Researcher: The target is the protein component of ribonuclease P from Gordonia, and the binder is a 90-residue minibinder.

Target sequence: MVASSHRISRRSDFTRTLKSGVRVNTRDLVIHLLALSVDPVATDTRRIEVAGFGGPWLGLIVSKSVGNAVTRHAVARRLRAAFRQCLAQFPSTEVLVVIRARREASSASSVELADQLAEALTHRRFRRSLPHRDLHGAPGTAGISELQVAP

Starting binder: SESEEEIAARLYEIFTKAGEEMDYEEGLPEFYDQSDLADQLWDAAGGNIPILKKFYEDNKEAFGEDAEFLKALIEVLAEIAEEEAEEEAQ

Here is the predicted structure of the unmutated complex.
Amino acid sequence: MVASSHRISRRSDFTRTLKSGVRVNTRDLVIHLLALSVDPVATDTRRIEVAGFGGPWLGLIVSKSVGNAVTRHAVARRLRAAFRQCLAQFPSTEVLVVIRARREASSASSVELADQLAEALTHRRFRRSLPHRDLHGAPGTAGISELQVAP
Amino acid sequence: SESEEEIAARLYEIFTKAGEEMDYEEGLPEFYDQSDLADQLWDAAGGNIPILKKFYEDNKEAFGEDAEFLKALIEVLAEIAEEEAEEEAQ
Repeated sequence: MVASSHRISRRSDFTRTLKSGVRVNTRDLVIHLLALSVDPVATDTRRIEVAGFGGPWLGLIVSKSVGNAVTRHAVARRLRAAFRQCLAQFPSTEVLVVIRARREASSASSVELADQLAEALTHRRFRRSLPHRDLHGAPGTAGISELQVAP
Repeated sequence: SESEEEIAARLYEIFTKAGEEMDYEEGLPEFYDQSDLADQLWDAAGGNIPILKKFYEDNKEAFGEDAEFLKALIEVLAEIAEEEAEEEAQ
């Protein structure tokens, strides 16, 4: 209940992460990562990327294919722990994450799941999708700052 | 035993009720209530993906932007169904 600020709370955010996010398949997981861009002109209810504070955000899909209710709750708790373990490894707070547990996730430890999420966060396709910022990341639009080095 | 109309009515009730009564504050242990919604849709359709796809097609105009969410969820369920079929074929 207390960690709701790191939870995907909108169906549209869940949908666009699944549809447009970078998909990384691991042994036990299907991980969707959507880096959001910040529109500096949108200052009202037009939060186009919706994620101003409290990111990154997590949504999980742990279906009955993973096991009975006890197993599914255990897998979901391990995935939340893995997500928290990886918070410092996110290259930006403006990232939506949807993780689907595969059947094999039922036997994975939280450390194993965290390693898989960390692998996805370093995946080149995801890193290339990051928006431009005044930090020394990949160049892009000037939405955040006059970031300097542009490729 | 259930007619297609009865199944469709249950799917409609499940999908529309989830948007109304799900309280993110209460759902945090399973955290995003879309896992529960996915399971409920699956169970009501008996795991029959064509039934879920027909439900989407029949109701997509009524659901507006939520129709895209429903479609994305059904695609996930279809992937899960394929994975389970492969496991049973072993």

What is the site like?

Modeller: It combines hydrophobic target residues, including Phe14, Leu18, Leu60 and Ile61, with basic ones such as Arg11, Lys64, Arg80 and Arg100. All structures and outcomes here are computed predictions, not measurements. Each mutant is built on and compared with the best design so far, the reference.

Researcher: What does Glu30Asp + Phe31Asp do? In this binder loop, Glu30 has no steady contact, while Phe31 rests on target Gly59 and Leu60.

Modeller: It is predicted to be beneficial and becomes the reference. Both aspartates make backbone hydrogen bonds to target Arg80, and Asp31 meets target His73. A more acidic loop may suit this basic surface, though neither edit is isolated.

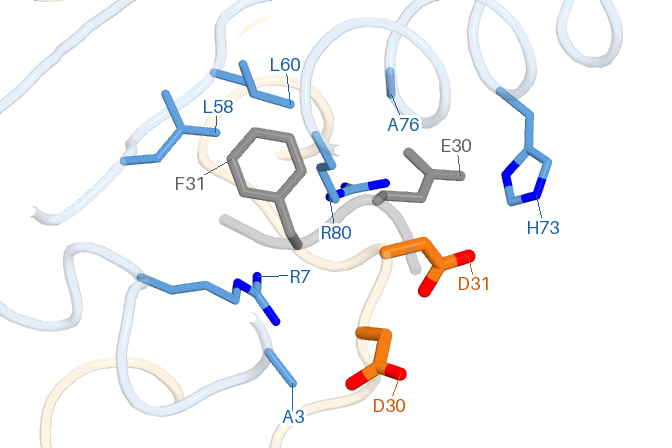
Glu30Asp + Phe31Asp near target Leu60, His73 and Arg80, with old side chains gray, new ones orange and target residues blue. Throughout, dashed lines are the polar contacts of just the one model drawn; some don't hold up in repeat predictions, and the text doesn't count them.

Researcher: And Ala18Trp + Asp66Trp? Ala18 in helix 1 grazes target Arg11, with which Asp66 in helix 4 forms a salt bridge.

Modeller: Predicted binding is greatly reduced, and the binder cannot be placed reliably. Losing the bridge or crowding Arg11 with bulky rings could be responsible.

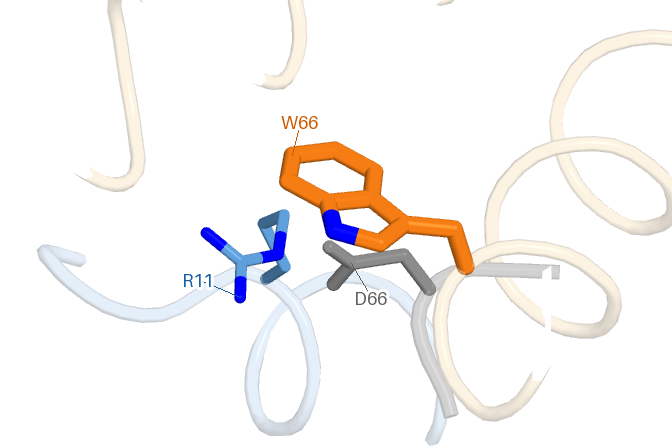
Asp66Trp beside target Arg11.

Researcher: What about Phe15Leu + Asp66His? Binder Phe15, in helix 1, lies against target Arg11 and makes a backbone hydrogen bond to it, alongside Asp66's bridge.

Modeller: This is expected to reduce affinity sharply. No dependable binding mode emerges. Both Asp66 replacements remove a negative charge, suggesting it matters, but each comes with another edit.

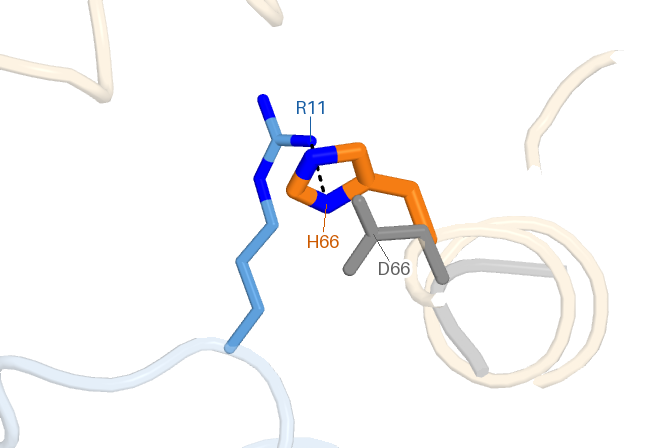
Asp66His beside target Arg11.

Researcher: How does Ala72Gln + Glu83Trp fare? In helix 4, Ala72 brushes target Thr15 and Leu18, and Glu83 pairs with target Arg100.

Modeller: It is predicted to be strongly deleterious, leaving the binder's position uncertain. Tryptophan cannot keep the salt bridge, and glutamine may need more room than is available.

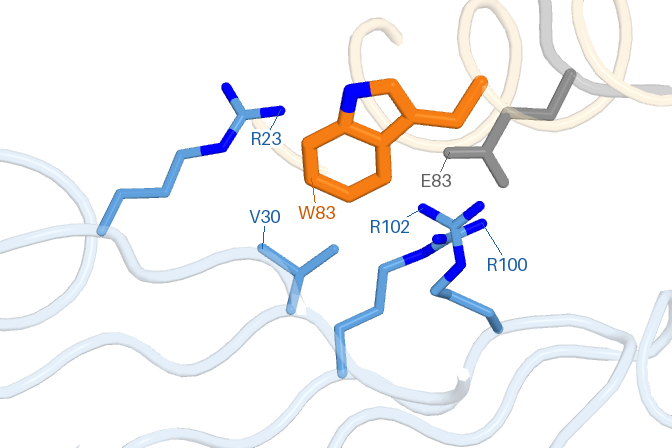
Glu83Trp near target Arg23, Arg100 and Arg102.

Researcher: And Met22Leu + Glu83Val? Besides that same bridge, this involves Met22 in helix 1, lying along target Ser9, Arg10 and Arg11.

Modeller: Predicted binding falls steeply, with no trustworthy arrangement of the complex. The missing acid is again a plausible cause, though branched leucine may also fit less well than flexible methionine.

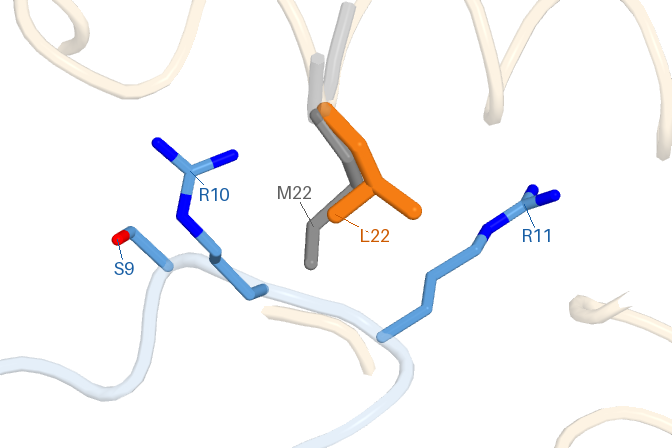
Met22Leu, laid onto the reference pose, near target Ser9, Arg10 and Arg11.

Researcher: What does Ile80Met do? Ile80, in helix 4, leans on target Arg100.

Modeller: It is expected to reduce affinity. Met80 keeps that contact and reaches target Ser63, but binder Asp31 and Asp33 lose their bonds to target Arg80. Isoleucine's compact shape may seat the binder better.

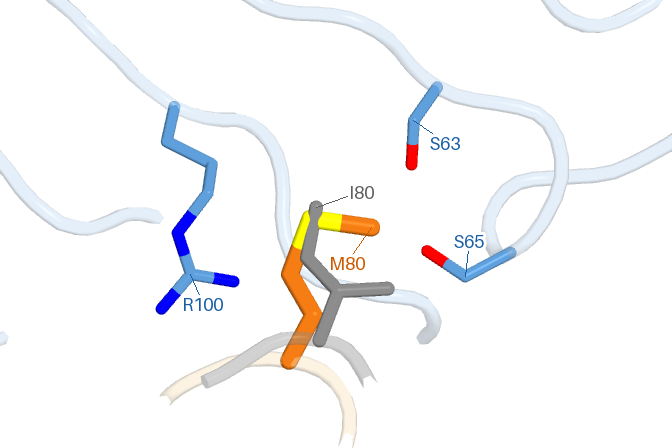
Ile80Met near target Ser63, Ser65 and Arg100.

Researcher: And Gly19Met? This helix 1 glycine hardly reaches target Arg11.

Modeller: Predicted binding is improved, so the edit joins the reference. Met19 lies against Arg11 and makes a backbone hydrogen bond to it, while binder Phe15 gives up its packing there. Methionine probably offers a nonpolar surface for the arginine's long stem.

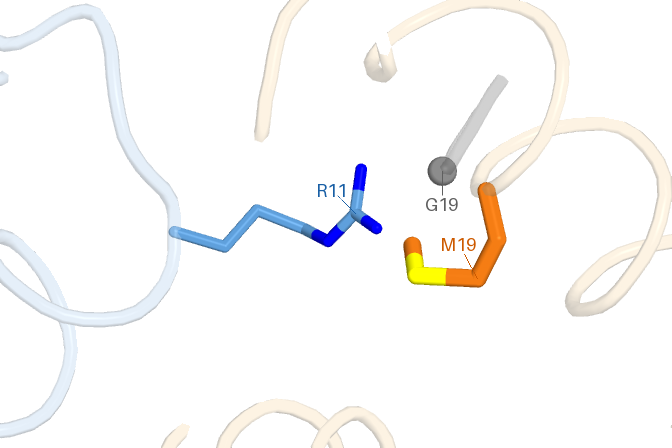
Gly19Met beside target Arg11.

Researcher: What about Asp39Tyr? In helix 2, Asp39 touches target Ser63 and Lys64 and hydrogen-bonds to the Lys64 backbone.

Modeller: A large loss of affinity is expected. Tyr39 keeps the same contacts, so they do not explain it. Binder Asp30 loses a salt bridge to target Arg7, and the ring's bulk may alter the fit.

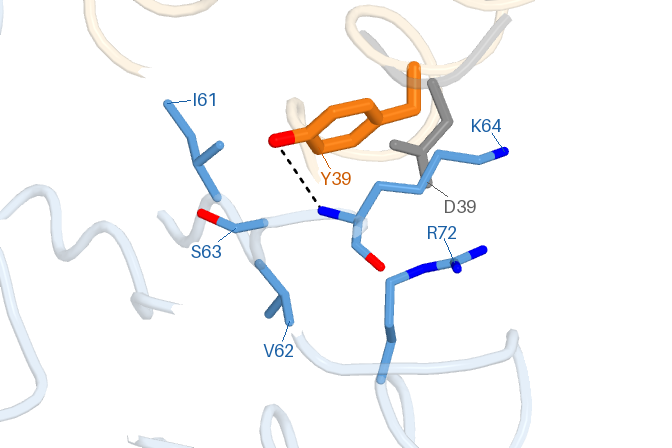
Asp39Tyr near target Ser63, Lys64 and Arg72.

Researcher: How about Phe69Met? This helix 4 ring sits against target Arg11 and Phe14.

Modeller: The edit is predicted to be highly deleterious, and no reliable complex forms in the model. Since it is the only change, the ring appears important, perhaps because its flat face suits both arginine and phenylalanine.

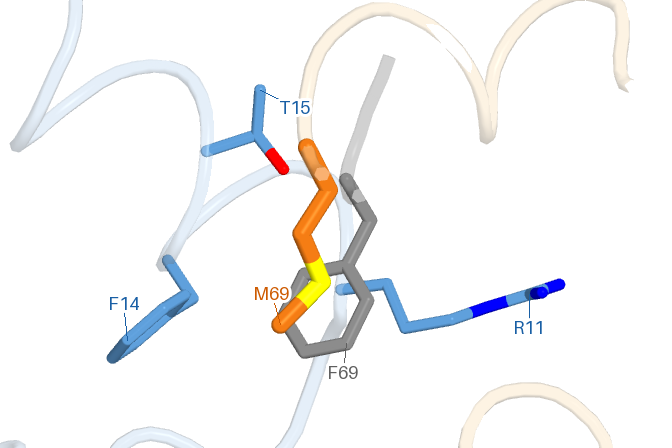
Phe69Met near target Arg11, Phe14 and Thr15.

Researcher: And Asp33Ser + Asp39Lys? Binder loop residue Asp33 has no steady partner in this reference, while Asp39 meets target Ser63 and Lys64.

Modeller: Predicted binding is much reduced, and the docking is unresolved. A long, positive side chain near target Lys64 and Arg72 is probably unwelcome, although Asp33Ser may contribute.

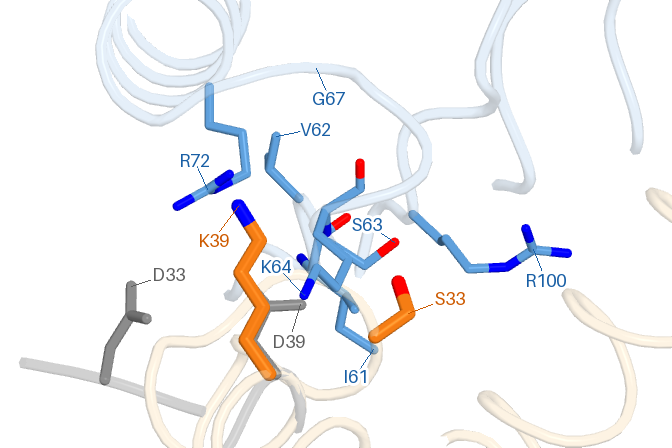
Asp33Ser + Asp39Lys, laid onto the reference pose, with target Ser63, Lys64 and Arg72.

Researcher: What does Asp39Glu + Ile80Glu do? The old residues contact that same target loop and target Arg100, respectively.

Modeller: It is expected to reduce affinity severely, with no credible placement. Glutamate may be too long at position 39 despite keeping the charge, or too polar to replace isoleucine at 80.

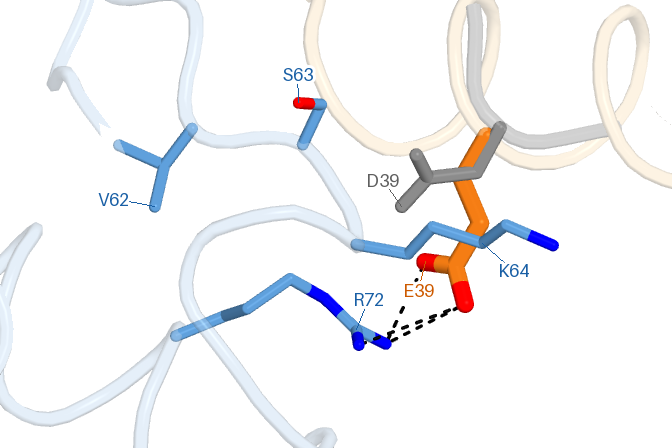
Asp39Glu near target Val62, Ser63, Lys64 and Arg72.

Researcher: And Tyr24Arg + Asp39Asn? Tyr24, in a binder loop, skims target Ser9, and Asp39 bonds to the target's Lys64 backbone.

Modeller: Predicted binding is greatly improved, making this the reference. Asn39 keeps the old contacts and adds a hydrogen bond to the target's Val62 backbone, while Arg24 has no steady partner. Asparagine is about aspartate's size but can donate hydrogen bonds as well as accept them. That may explain the gain, though the edits are not separated.

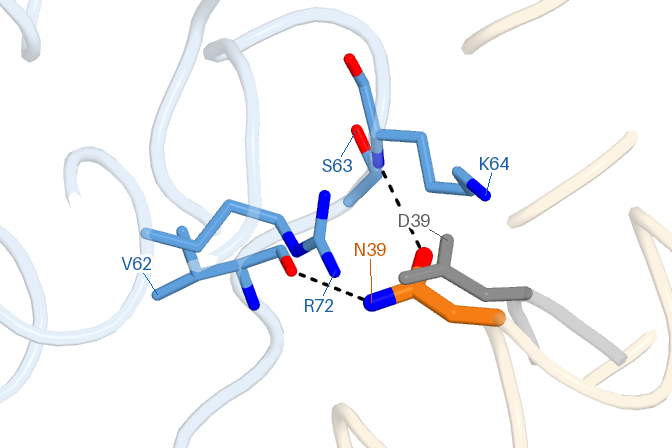
Asp39Asn near target Val62, Ser63, Lys64 and Arg72.

Researcher: What about Met19Asp, replacing the methionine against target Arg11?

Modeller: It is predicted to be deleterious. Asp19 forms a salt bridge with Arg11, but binder Asp23 loses its own and the binder shifts. The edit seems to trade one bridge for another while sacrificing nonpolar contact.

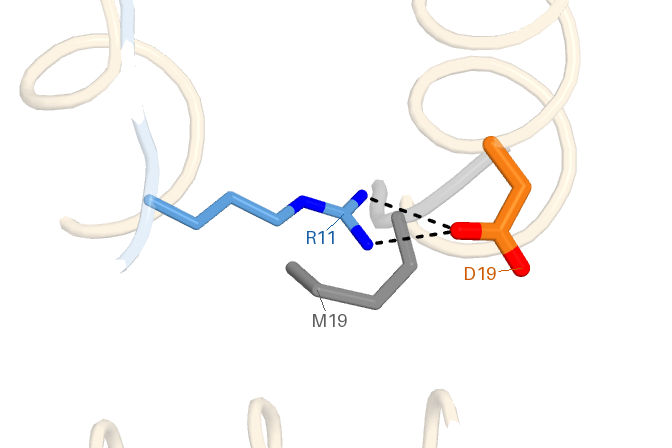
Met19Asp beside target Arg11.

Researcher: How does Asp23Pro + Leu73Phe fare? Asp23 in helix 1 bridges to target Arg11, and Leu73 in helix 4 touches target Phe14.

Modeller: Expected affinity drops sharply. The binder moves, with Pro23 only grazing target Ser9 and Arg11, and Phe73 meeting target Phe14 and Thr15. Binder Gln34 loses its backbone pairing with target Leu60. The lost charge, proline's rigidity or the larger ring could each be responsible.

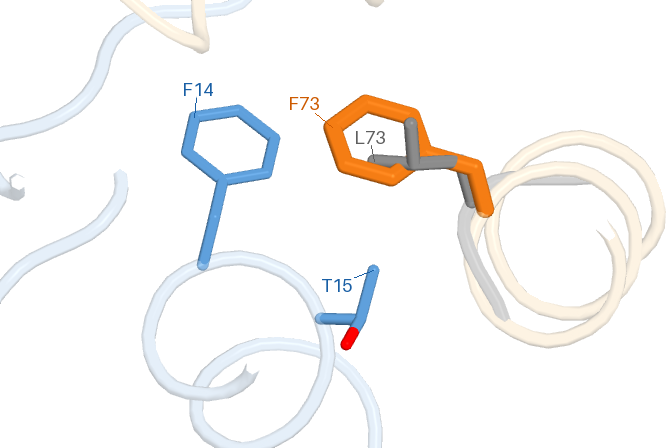
Leu73Phe near target Phe14 and Thr15, with the old binder laid onto the new pose.

Researcher: And Met22Lys + Tyr32Asp? Met22 rests on target Arg11, and Tyr32 in the binder loop lightly touches target Arg7.

Modeller: Predicted binding is reduced. Lys22 scarcely meets Arg11, and Asp32 only brushes target Arg80. Binder Asp33 loses its bridge to Arg80, and Gln34 its pairing with target Leu60. Lysine may repel Arg11, or the added acid may unsettle the loop.

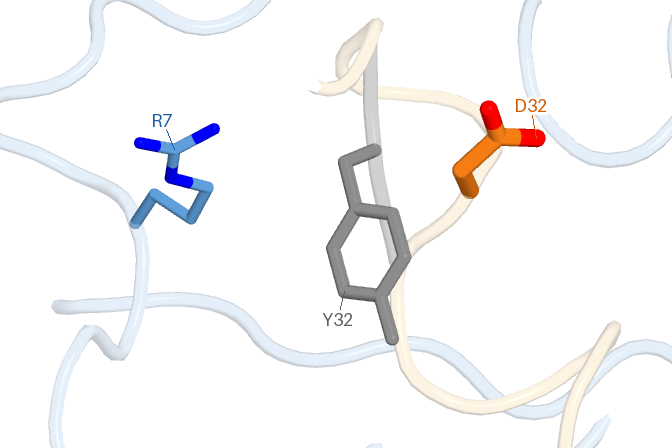
Tyr32Asp near target Arg7.

Researcher: What does Glu84Ala do? Glu84, in helix 4, has marginal contact with target Ser65 and Arg103.

Modeller: It is predicted to be roughly neutral, and the reference stays. Ala84 makes no lasting contact, suggesting this position contributes little.

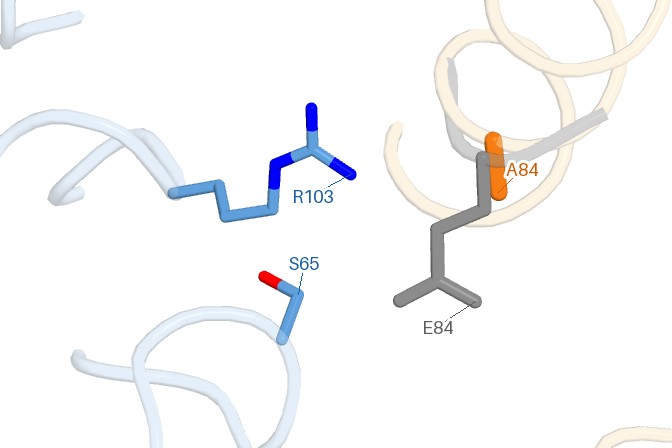
Glu84Ala near target Ser65 and Arg103.

Researcher: Which design ranks highest overall?

Modeller: The one carrying Gly19Met + Tyr24Arg + Glu30Asp + Phe31Asp + Asp39Asn. Its predicted binding is far better than the starting binder's, and its interface is modelled with confidence.

Its sequence: SESEEEIAARLYEIFTKAMEEMDREEGLPDDYDQSDLANQLWDAAGGNIPILKKFYEDNKEAFGEDAEFLKALIEVLAEIAEEEAEEEAQ

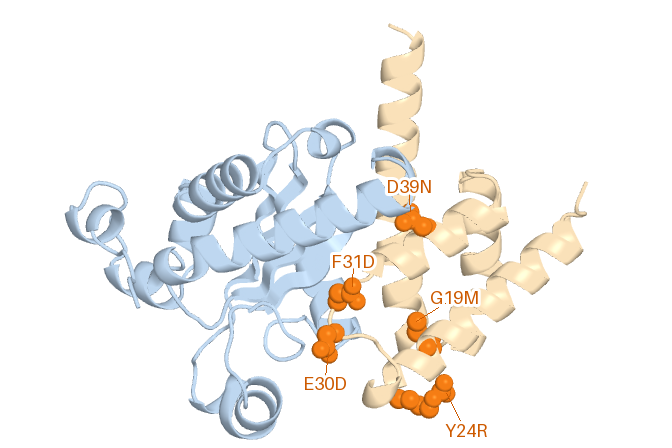
The whole final complex, with the target pale blue, the binder pale orange and side chains that differ from the start as orange spheres.

Researcher: What does this target want from a binder?

Modeller: The predictions favor a nonpolar core bordered by acids. Binder Phe69, Leu73 and Val76 cover target Phe14, Leu18 and Ile61, with the clearest evidence for an aromatic ring at 69. Target Arg11 is met by binder methionines at 19 and 22 and aspartates at 23 and 66. Target Arg100 has a similar mix in binder Ile80, Glu79 and Glu83.

Binder Gln34, Ser35 and Asn39 hydrogen-bond to the target backbone between Leu60 and Lys64, with a short polar side chain favored at 39. Nearby, binder Asp33 and Asp43 pair with target Arg80 and Lys64.

The predictions disfavor long or bulky residues at 39, replacing Phe69 or Ile80, and swapping the methionines for charged residues. They also argue against removing the acids at 23, 66 and 83, though that evidence, like the evidence at 22, comes only from paired edits.